Side-chain swaps in a minibinder against a MarR family regulator

The binder covers a mostly helical surface of a MarR family transcriptional regulator from Eubacteriales, where leucines, methionines and aromatic rings lie among several positively charged side chains. All structures and binding effects here are predicted by computation, and none has been measured.

Target sequence: MEIIDTLNLIRSTSLLRKNYANFVNKSLSNSDITLSEFAYLKEVVNCDGVAQDELIRNLSIDKAAATRIAQSLEKKEIIRRVRNKNNKRFFNVFLTDEGHKYADFIKQTLNDFYKVLNNEVSSSDMKTFMTIFKKINGSFEE

Starting binder, 65 residues: SPKEFLEFLEEMKAEAKEMIKELSKKNSKTAKKAKALVEKLLDAVSILVDVYAVAVEIEEEEEEQ

Predicted starting complex, target first:
Amino acid sequence: MEIIDTLNLIRSTSLLRKNYANFVNKSLSNSDITLSEFAYLKEVVNCDGVAQDELIRNLSIDKAAATRIAQSLEKKEIIRRVRNKNNKRFFNVFLTDEGHKYADFIKQTLNDFYKVLNNEVSSSDMKTFMTIFKKINGSFEE
Amino acid sequence: SPKEFLEFLEEMKAEAKEMIKELSKKNSKTAKKAKALVEKLLDAVSILVDVYAVAVEIEEEEEEQ
């Protein structure tokens, strides 16, 4: 029973990632960017001028993969990278004017996924979850 | 509300990151397995943060007309 419960938890988190990726891939079918590029751009949309090292950490990818994605997006004129004058290996990543069009697409895609989740998980469900978690944590959360 | 849930998720995300940082200092097989599980939790929570942050932003824009 305990092993089954642990496997169900692991499966549920993996299924969320899988369902999210599948949803995003459907949205990408008519776009010029890949799933990897979407994930990269999402980080830049969240923080224009984000440090490349932070972006790599957030995406949990290696530096070579991040470089290839960045080069592809630069070639498409979606981002620009600005070298840090204090550290030549350090880049900050910015959206271009063309990149802002993809920012809208990313936000719309994320909002569409939210609507799917919100159809299944009510405000009452969310309140119940938060209340239970606070009771479990006890005085620390108060 | 979606805003309250977002704040809760952001706290979970921060806590997961701190737990991973602490578990990374340990060498045991148990610590490595725990770290892998927390990394999966962090990934799921991060998806939810991204999604709910956009929903809150849009809701606030609609209120402004």
């Amino acid at each position: 029973m305990e092993i089954i419960d642990t496997l169900n938890l692991i499966r549920s988190t993996s299924l969320l990632r899988k369902n999210y990726a599948n949803f995003v891939n459907k949205s990408l079918s008519n776009s010029d960017i890949t799933l990897s590029e979407f994930a990269y751009l999402k980080e830049v949309v969240n923080c224009d001028g984000v440090a490349q090292d932070e972006l790599i950490r957030n995406l949990s990818i290696d530096k070579a993969a991040a470089t290839r994605i960045a080069q592809s997006l630069e070639k498409k004129e979606i981002i620009r990278r600005v070298r840090n004058k204090n550290n030549k290996r350090f880049f900050n990543v910015f959206l271009t004017d063309e990149g802002h069009k993809y920012a809208d697409f990313i936000k719309q895609t994320l909002n569409d996924f939210y609507k799917v989740l919100n159809n299944e998980v009510s405000s009452s469900d969310m309140k119940t979850f938060m209340t239970i978690f606070k009771k479990i944590n006890g005085s620390f959360e108060e | 509300s979606p805003k309250e849930f977002l704040e809760f998720l952001e706290e979970m995300k921060a806590e997961a990151k701190e737990m991973i940082k602490e578990l990374s200092k340990k060498n045991s097989k148990t610590a490595k397995k725990a770290k892998a599980l927390v990394e999966k939790l962090l990934d799921a929570v991060s998806i939810l943060v991204d999604v709910y942050a956009v929903a809150v932003e849009i809701e606030e824009e609609e209120e402004e007309q």

The binder's second helix makes most of the starting contacts, while its first lays two phenylalanines against the patch around target Met130. Each design is made from the best so far, the parent, and compared with it. Swaps, and any residues not marked as the target's, belong to the binder.

The binder bearing Lys40→Arg is predicted to engage the target less tightly than the parent does. In the second helix, Lys40 rests against target Ile10, whereas arginine only grazes target Ile10 and Thr13. The charge is unchanged, so poorer fit may be responsible, despite new contacts elsewhere.

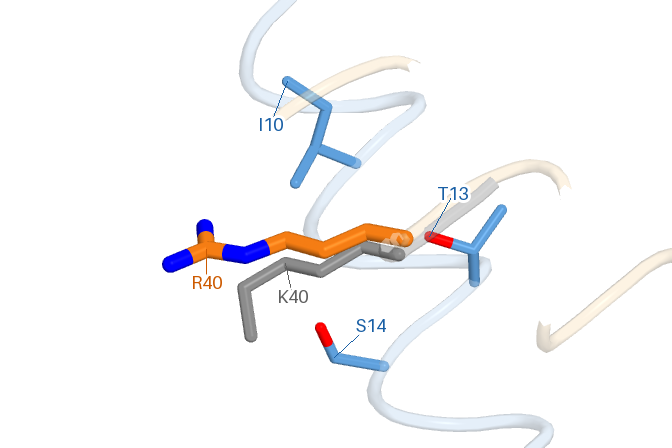
Lys40→Arg, with the old side chain in gray, the new one in orange, and target Ile10, Thr13 and Ser14 in blue. Each close-up shows one of several predicted models, with close polar atoms joined by dashes; only those that persist from model to model count as bonds in the text.

In the Lys40→Arg + Asp43→Asn variant, predicted recognition of the target is poorer. Arginine now hydrogen-bonds to target Ser14, but neutral Asn43 merely lies against target Arg17, where aspartate forms a salt bridge. Losing that charge pair plausibly hurts, although the arginine swap is already unfavorable alone.

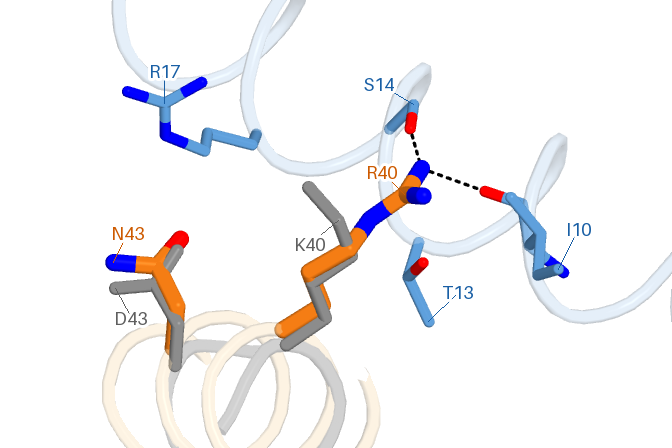
Lys40→Arg + Asp43→Asn beside target Ile10, Thr13, Ser14 and Arg17.

The way I see it, Asp50→Glu + Val51→Pro is a loss for predicted binding. Glutamate keeps the salt bridge to target Lys42, and proline still meets target Phe113 and Tyr114, so the contacts do not explain the loss. Proline lacks a backbone amide hydrogen and may strain the second helix.

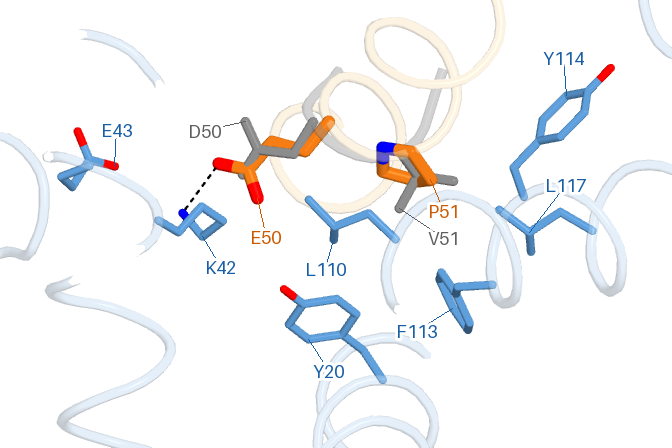
Asp50→Glu + Val51→Pro near target Lys42, Glu43, Phe113 and Tyr114.

In the modelled complex, the Phe5→Asp + Phe8→Met variant binds more favorably than the parent. The two rings together cover target Met126, Phe129, Met130 and Phe133, and their replacements keep only target Met130. However, Leu9 and Met12 now reach that methionine too, and Glu11 pairs with target Lys134. Removing bulk may let the first helix settle differently. Both swaps carry forward.

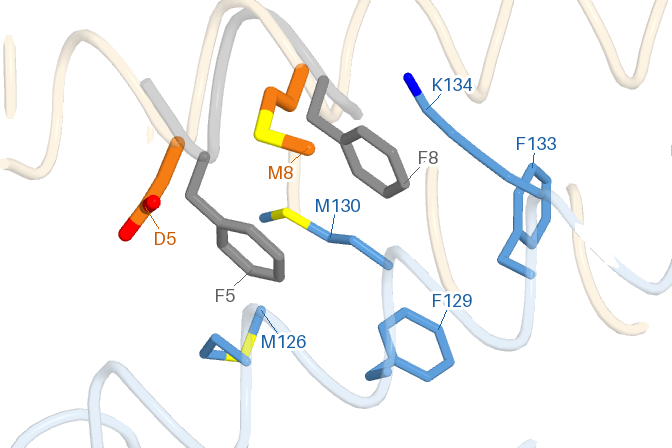
Phe5→Asp + Phe8→Met with target Met126, Phe129, Met130, Phe133 and Lys134.

For Leu37→Ala + Leu41→Asn + Glu57→Asn, we'd expect binding to be far weaker than the parent's. Along the second helix, position 37 lets go of target Ile10 and Phe140, position 41 loses target Leu9 and Ile136, and position 57 gives up its salt bridge to target Lys107. Nonpolar packing and a charge pair disappear together, so their costs cannot be separated.

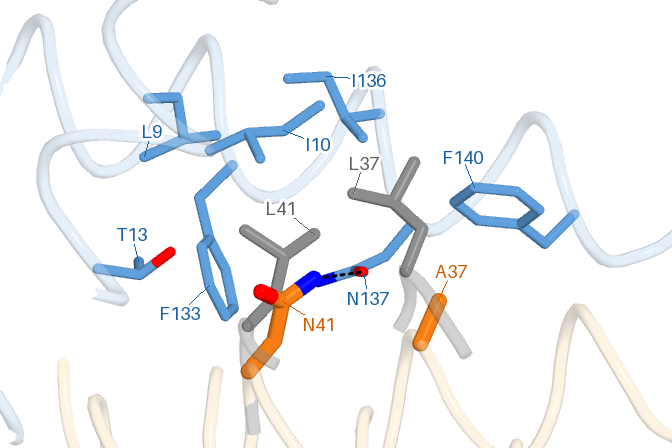
Leu37→Ala + Leu41→Asn among target Leu9, Ile10, Phe133, Ile136 and Phe140.

With Val54→Ala, the binder is predicted to hold the target more tightly than the parent does. Alanine keeps valine's contacts with target Lys107 and Leu110 but drops target Asn111. Val51 gains target Tyr20 and Glu57 settles against target Lys107, suggesting that a smaller side chain lets the second helix sit closer. The swap is kept, although the recently gained Leu9 and Glu11 contacts lapse.

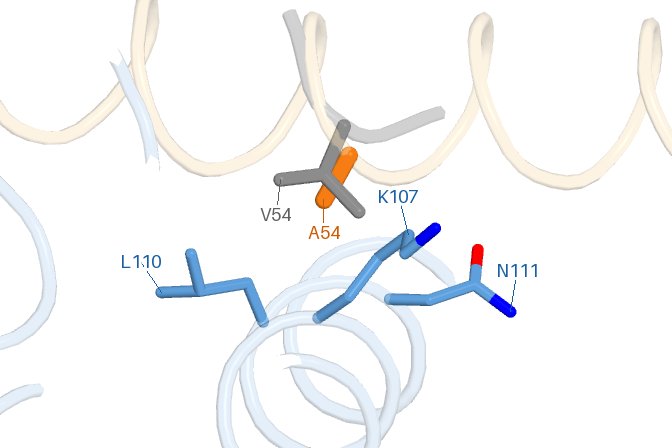
Val54→Ala beside target Lys107, Leu110 and Asn111.

In the Lys40→Leu variant, computed recognition is poorer. Lysine in this parent only brushes target Thr13 and Ser14, and leucine makes similarly faint contact with target Ile10 and Thr13. These contacts explain little, but the swap seems to surrender a charge without burying the nonpolar replacement.

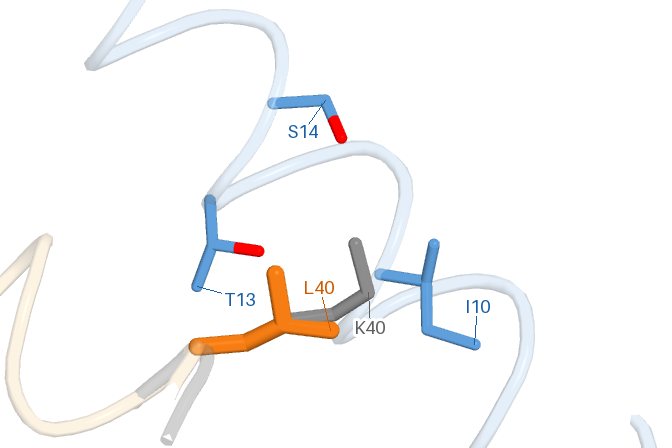
Lys40→Leu near target Ile10, Thr13 and Ser14.

I read Asp5→Glu + Ala36→Tyr + Ala55→His as a gain for predicted binding. Where Asp5 just skims target Met126, the longer glutamate hydrogen-bonds to target Ser123 and lies along target Met126 and Met130. Tyr36 reaches target Ile10 from a position with no lasting contact before. His55 keeps alanine's contact with target Tyr114 and adds a hydrogen bond to target Asn111. This design cannot apportion the credit, and all three enter the parent.

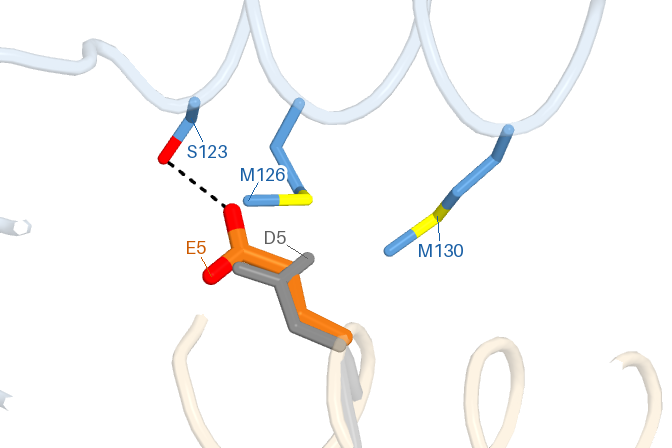
Asp5→Glu with target Ser123, Met126 and Met130.

As modelled, the Lys40→Arg + Asp50→Phe + Glu61→Lys variant binds less favorably than the parent. Phe50 touches target Lys42 and Asn46 but cannot replace aspartate's salt bridge to that lysine. Reversing the charge at 61 removes the bridge to target Lys107, and Arg40 stays marginal. The target's lysines probably prefer acidic partners, though the arginine may share the blame.

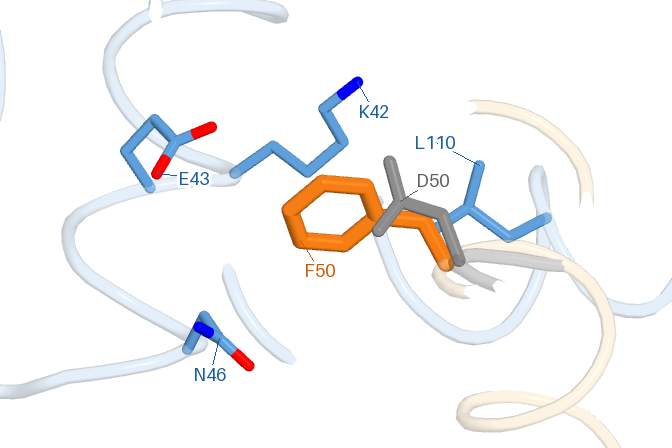
Asp50→Phe beside target Lys42, Glu43, Asn46 and Leu110.

For Tyr52→Glu, expected binding is weaker than the parent's. The tyrosine, on the second helix, spans target Tyr114 and Met126. Glutamate retains only the former, and Glu5 also loses target Met126. A carboxylate seems a poor substitute for a ring on this largely nonpolar patch.

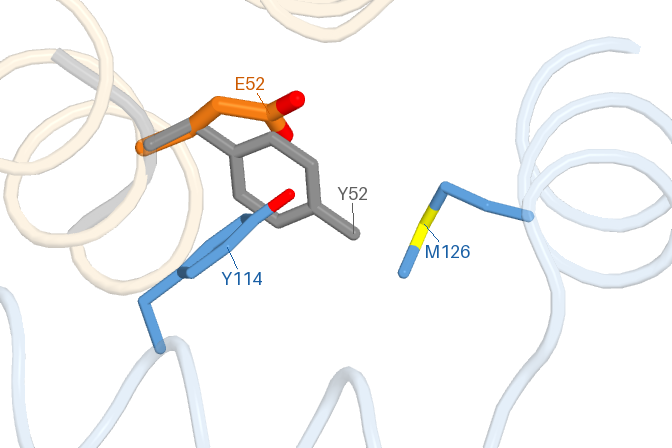
Tyr52→Glu with target Tyr114 and Met126.

The binder carrying Ala44→Leu + Ile47→Leu + Tyr52→Phe is computed to engage less tightly than the parent. Leu44 adds target Leu16 and Phe129 to alanine's contact with target Thr13, but position 47 loses that same leucine and Val45 that same phenylalanine. Phe52 preserves tyrosine's partners. The larger residue at 44 may be displacing its neighbors, though it is not tested alone.

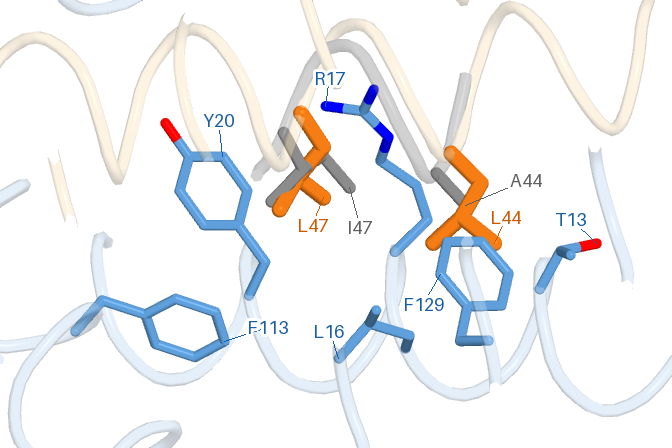
Ala44→Leu + Ile47→Leu among target Thr13, Leu16, Arg17, Tyr20 and Phe129.

With Ala44→Thr, predicted recognition of the target is poorer. Threonine stays against target Thr13 and hydrogen-bonds to target Arg17, as does the Lys40 backbone. Meanwhile, Asp43 loses its salt bridge to that arginine and Ile47 leaves target Leu16. The new hydrogen bonds appear to be worth less than the interactions they replace.

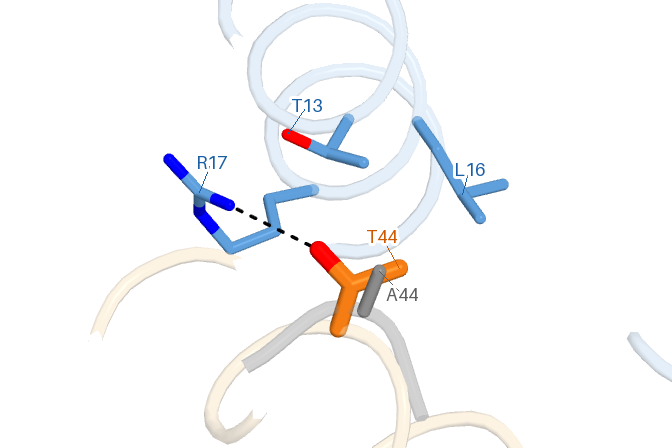
Ala44→Thr beside target Thr13, Leu16 and Arg17.

To my eye, Pro2→Ile + Ala44→Phe + Leu48→Phe is a large loss for predicted binding. Ile2 meets target Tyr114 just as proline does. Phe44 extends to target Leu16 and Phe129, while position 48 trades target Phe129 for target Leu16, Leu117 and Met126. Farther off, Glu5 loses both its methionine contacts and Tyr36 leaves target Ile10. Two added rings in mid-interface may wedge the binder away.

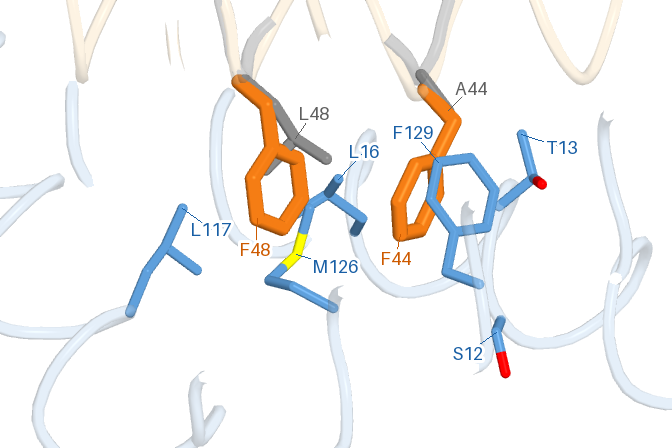
Ala44→Phe + Leu48→Phe among target Thr13, Leu16, Leu117, Met126 and Phe129.

In the computed complex, the Met19→Gln variant binds about as favorably as the parent. Both side chains reach from the first helix to target Phe140, and glutamine adds hydrogen bonds to the backbone of target Asn137 and Phe140. These may only repay the cost of taking an amide out of water. Met19 stays.

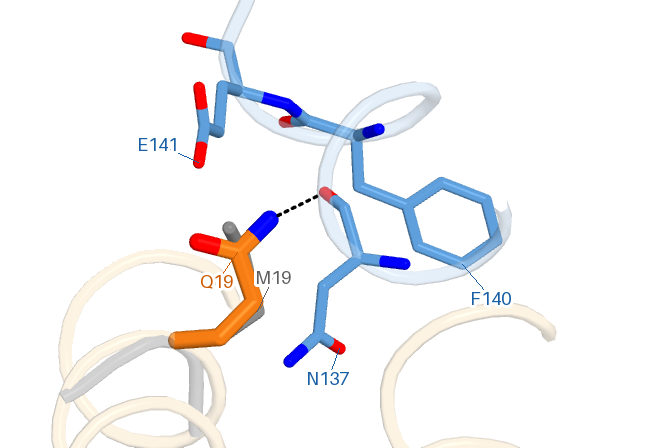
Met19→Gln near target Asn137, Phe140 and Glu141.

For His55→Ala, we'd expect binding roughly on par with the parent's. The hydrogen bond to target Asn111 goes, while contact with target Tyr114 remains. This reversal suggests that the earlier three-swap gain owes more to Glu5, Tyr36 or both than to histidine. The parent keeps His55.

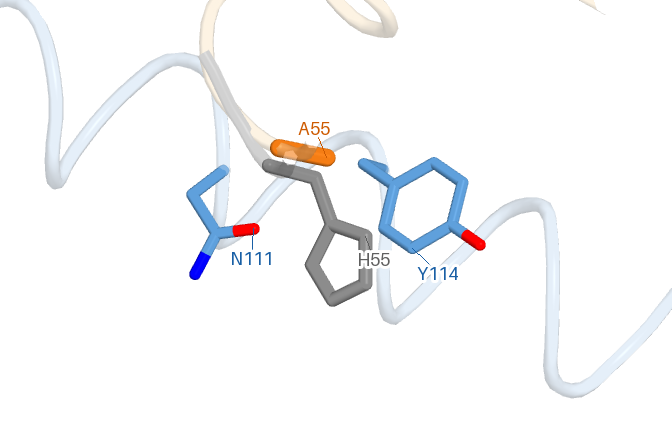
His55→Ala beside target Asn111 and Tyr114.

The binder bearing Leu37→Asp + Leu41→Ala is predicted to engage less tightly than the parent. Leu37 nestles among target Thr6, Leu9, Ile10 and Phe140, whereas aspartate scarcely reaches the last of these. Ala41 keeps target Phe133 but loses target Leu9. Again, short or polar side chains seem unable to fill this nonpolar site.

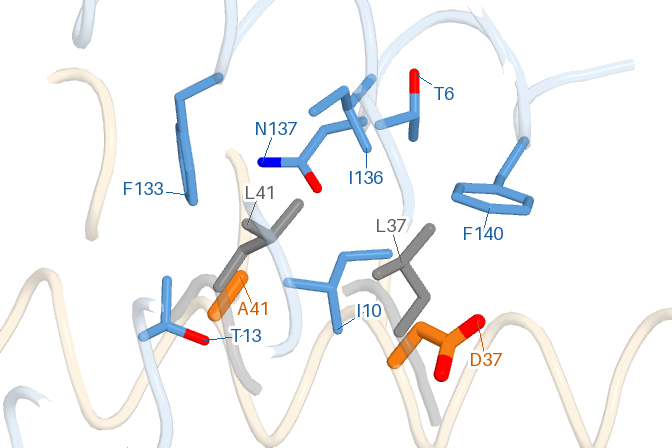
Leu37→Asp + Leu41→Ala among target Thr6, Ile10, Phe133 and Phe140.

In the Ile47→Lys variant, modelled recognition is poorer. Lysine still lies against target Arg17 and Tyr20 but loses isoleucine's contact with target Leu16, which Leu48 picks up. Lys40 also comes close to target Arg17, so repulsion between positive charges may compound the loss of a branched nonpolar side chain.

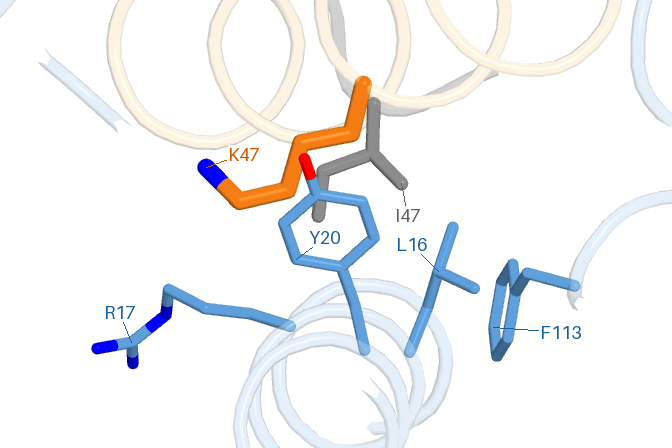
Ile47→Lys with target Leu16, Arg17, Tyr20 and Phe113.

The best design overall carries Phe5→Glu + Phe8→Met + Ala36→Tyr + Val54→Ala + Ala55→His. Its predicted binding is far better than the starting binder's, and its interface is modelled with confidence.

Final binder: SPKEELEMLEEMKAEAKEMIKELSKKNSKTAKKAKYLVEKLLDAVSILVDVYAAHVEIEEEEEEQ

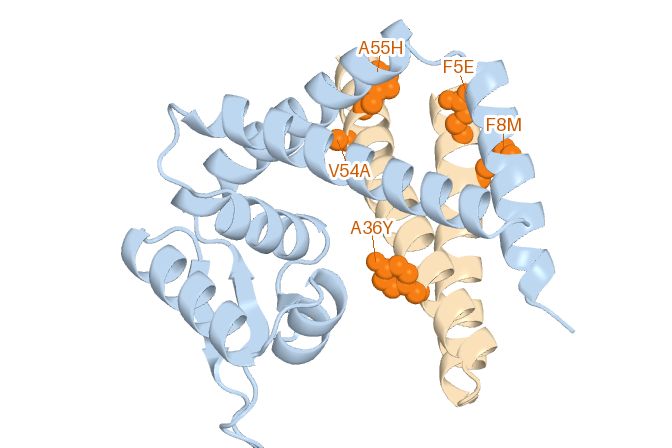
The whole final complex, with the target pale blue, the binder pale orange and side chains that differ from the start as orange spheres.

For this target, the predictions favor a nonpolar stripe along the binder's second helix: Leu37 and Leu41 around target Leu9, Phe133 and Phe140, Ile47 against target Leu16 and Tyr20, and Val51 and aromatic Tyr52 against target Tyr114. Small side chains suit positions 44 and 54. Acidic residues complete that face, with Asp43, Asp50 and the Glu57 and Glu61 pair meeting target Arg17, Lys42 and Lys107, respectively. Glu5 and Met8 near target Met130, and Tyr36 on target Ile10, also belong to favored designs. Support for these three, the acids, the two leucines and Val51 comes from combined swaps, so their individual worth is less certain.

Position 19 tolerates methionine or glutamine, and 55 histidine or alanine. The predictions argue against enlarging Ala44, replacing Lys40 with arginine or leucine, placing proline within the second helix, putting charge in the nonpolar stripe, and trading an existing salt bridge for hydrogen bonds.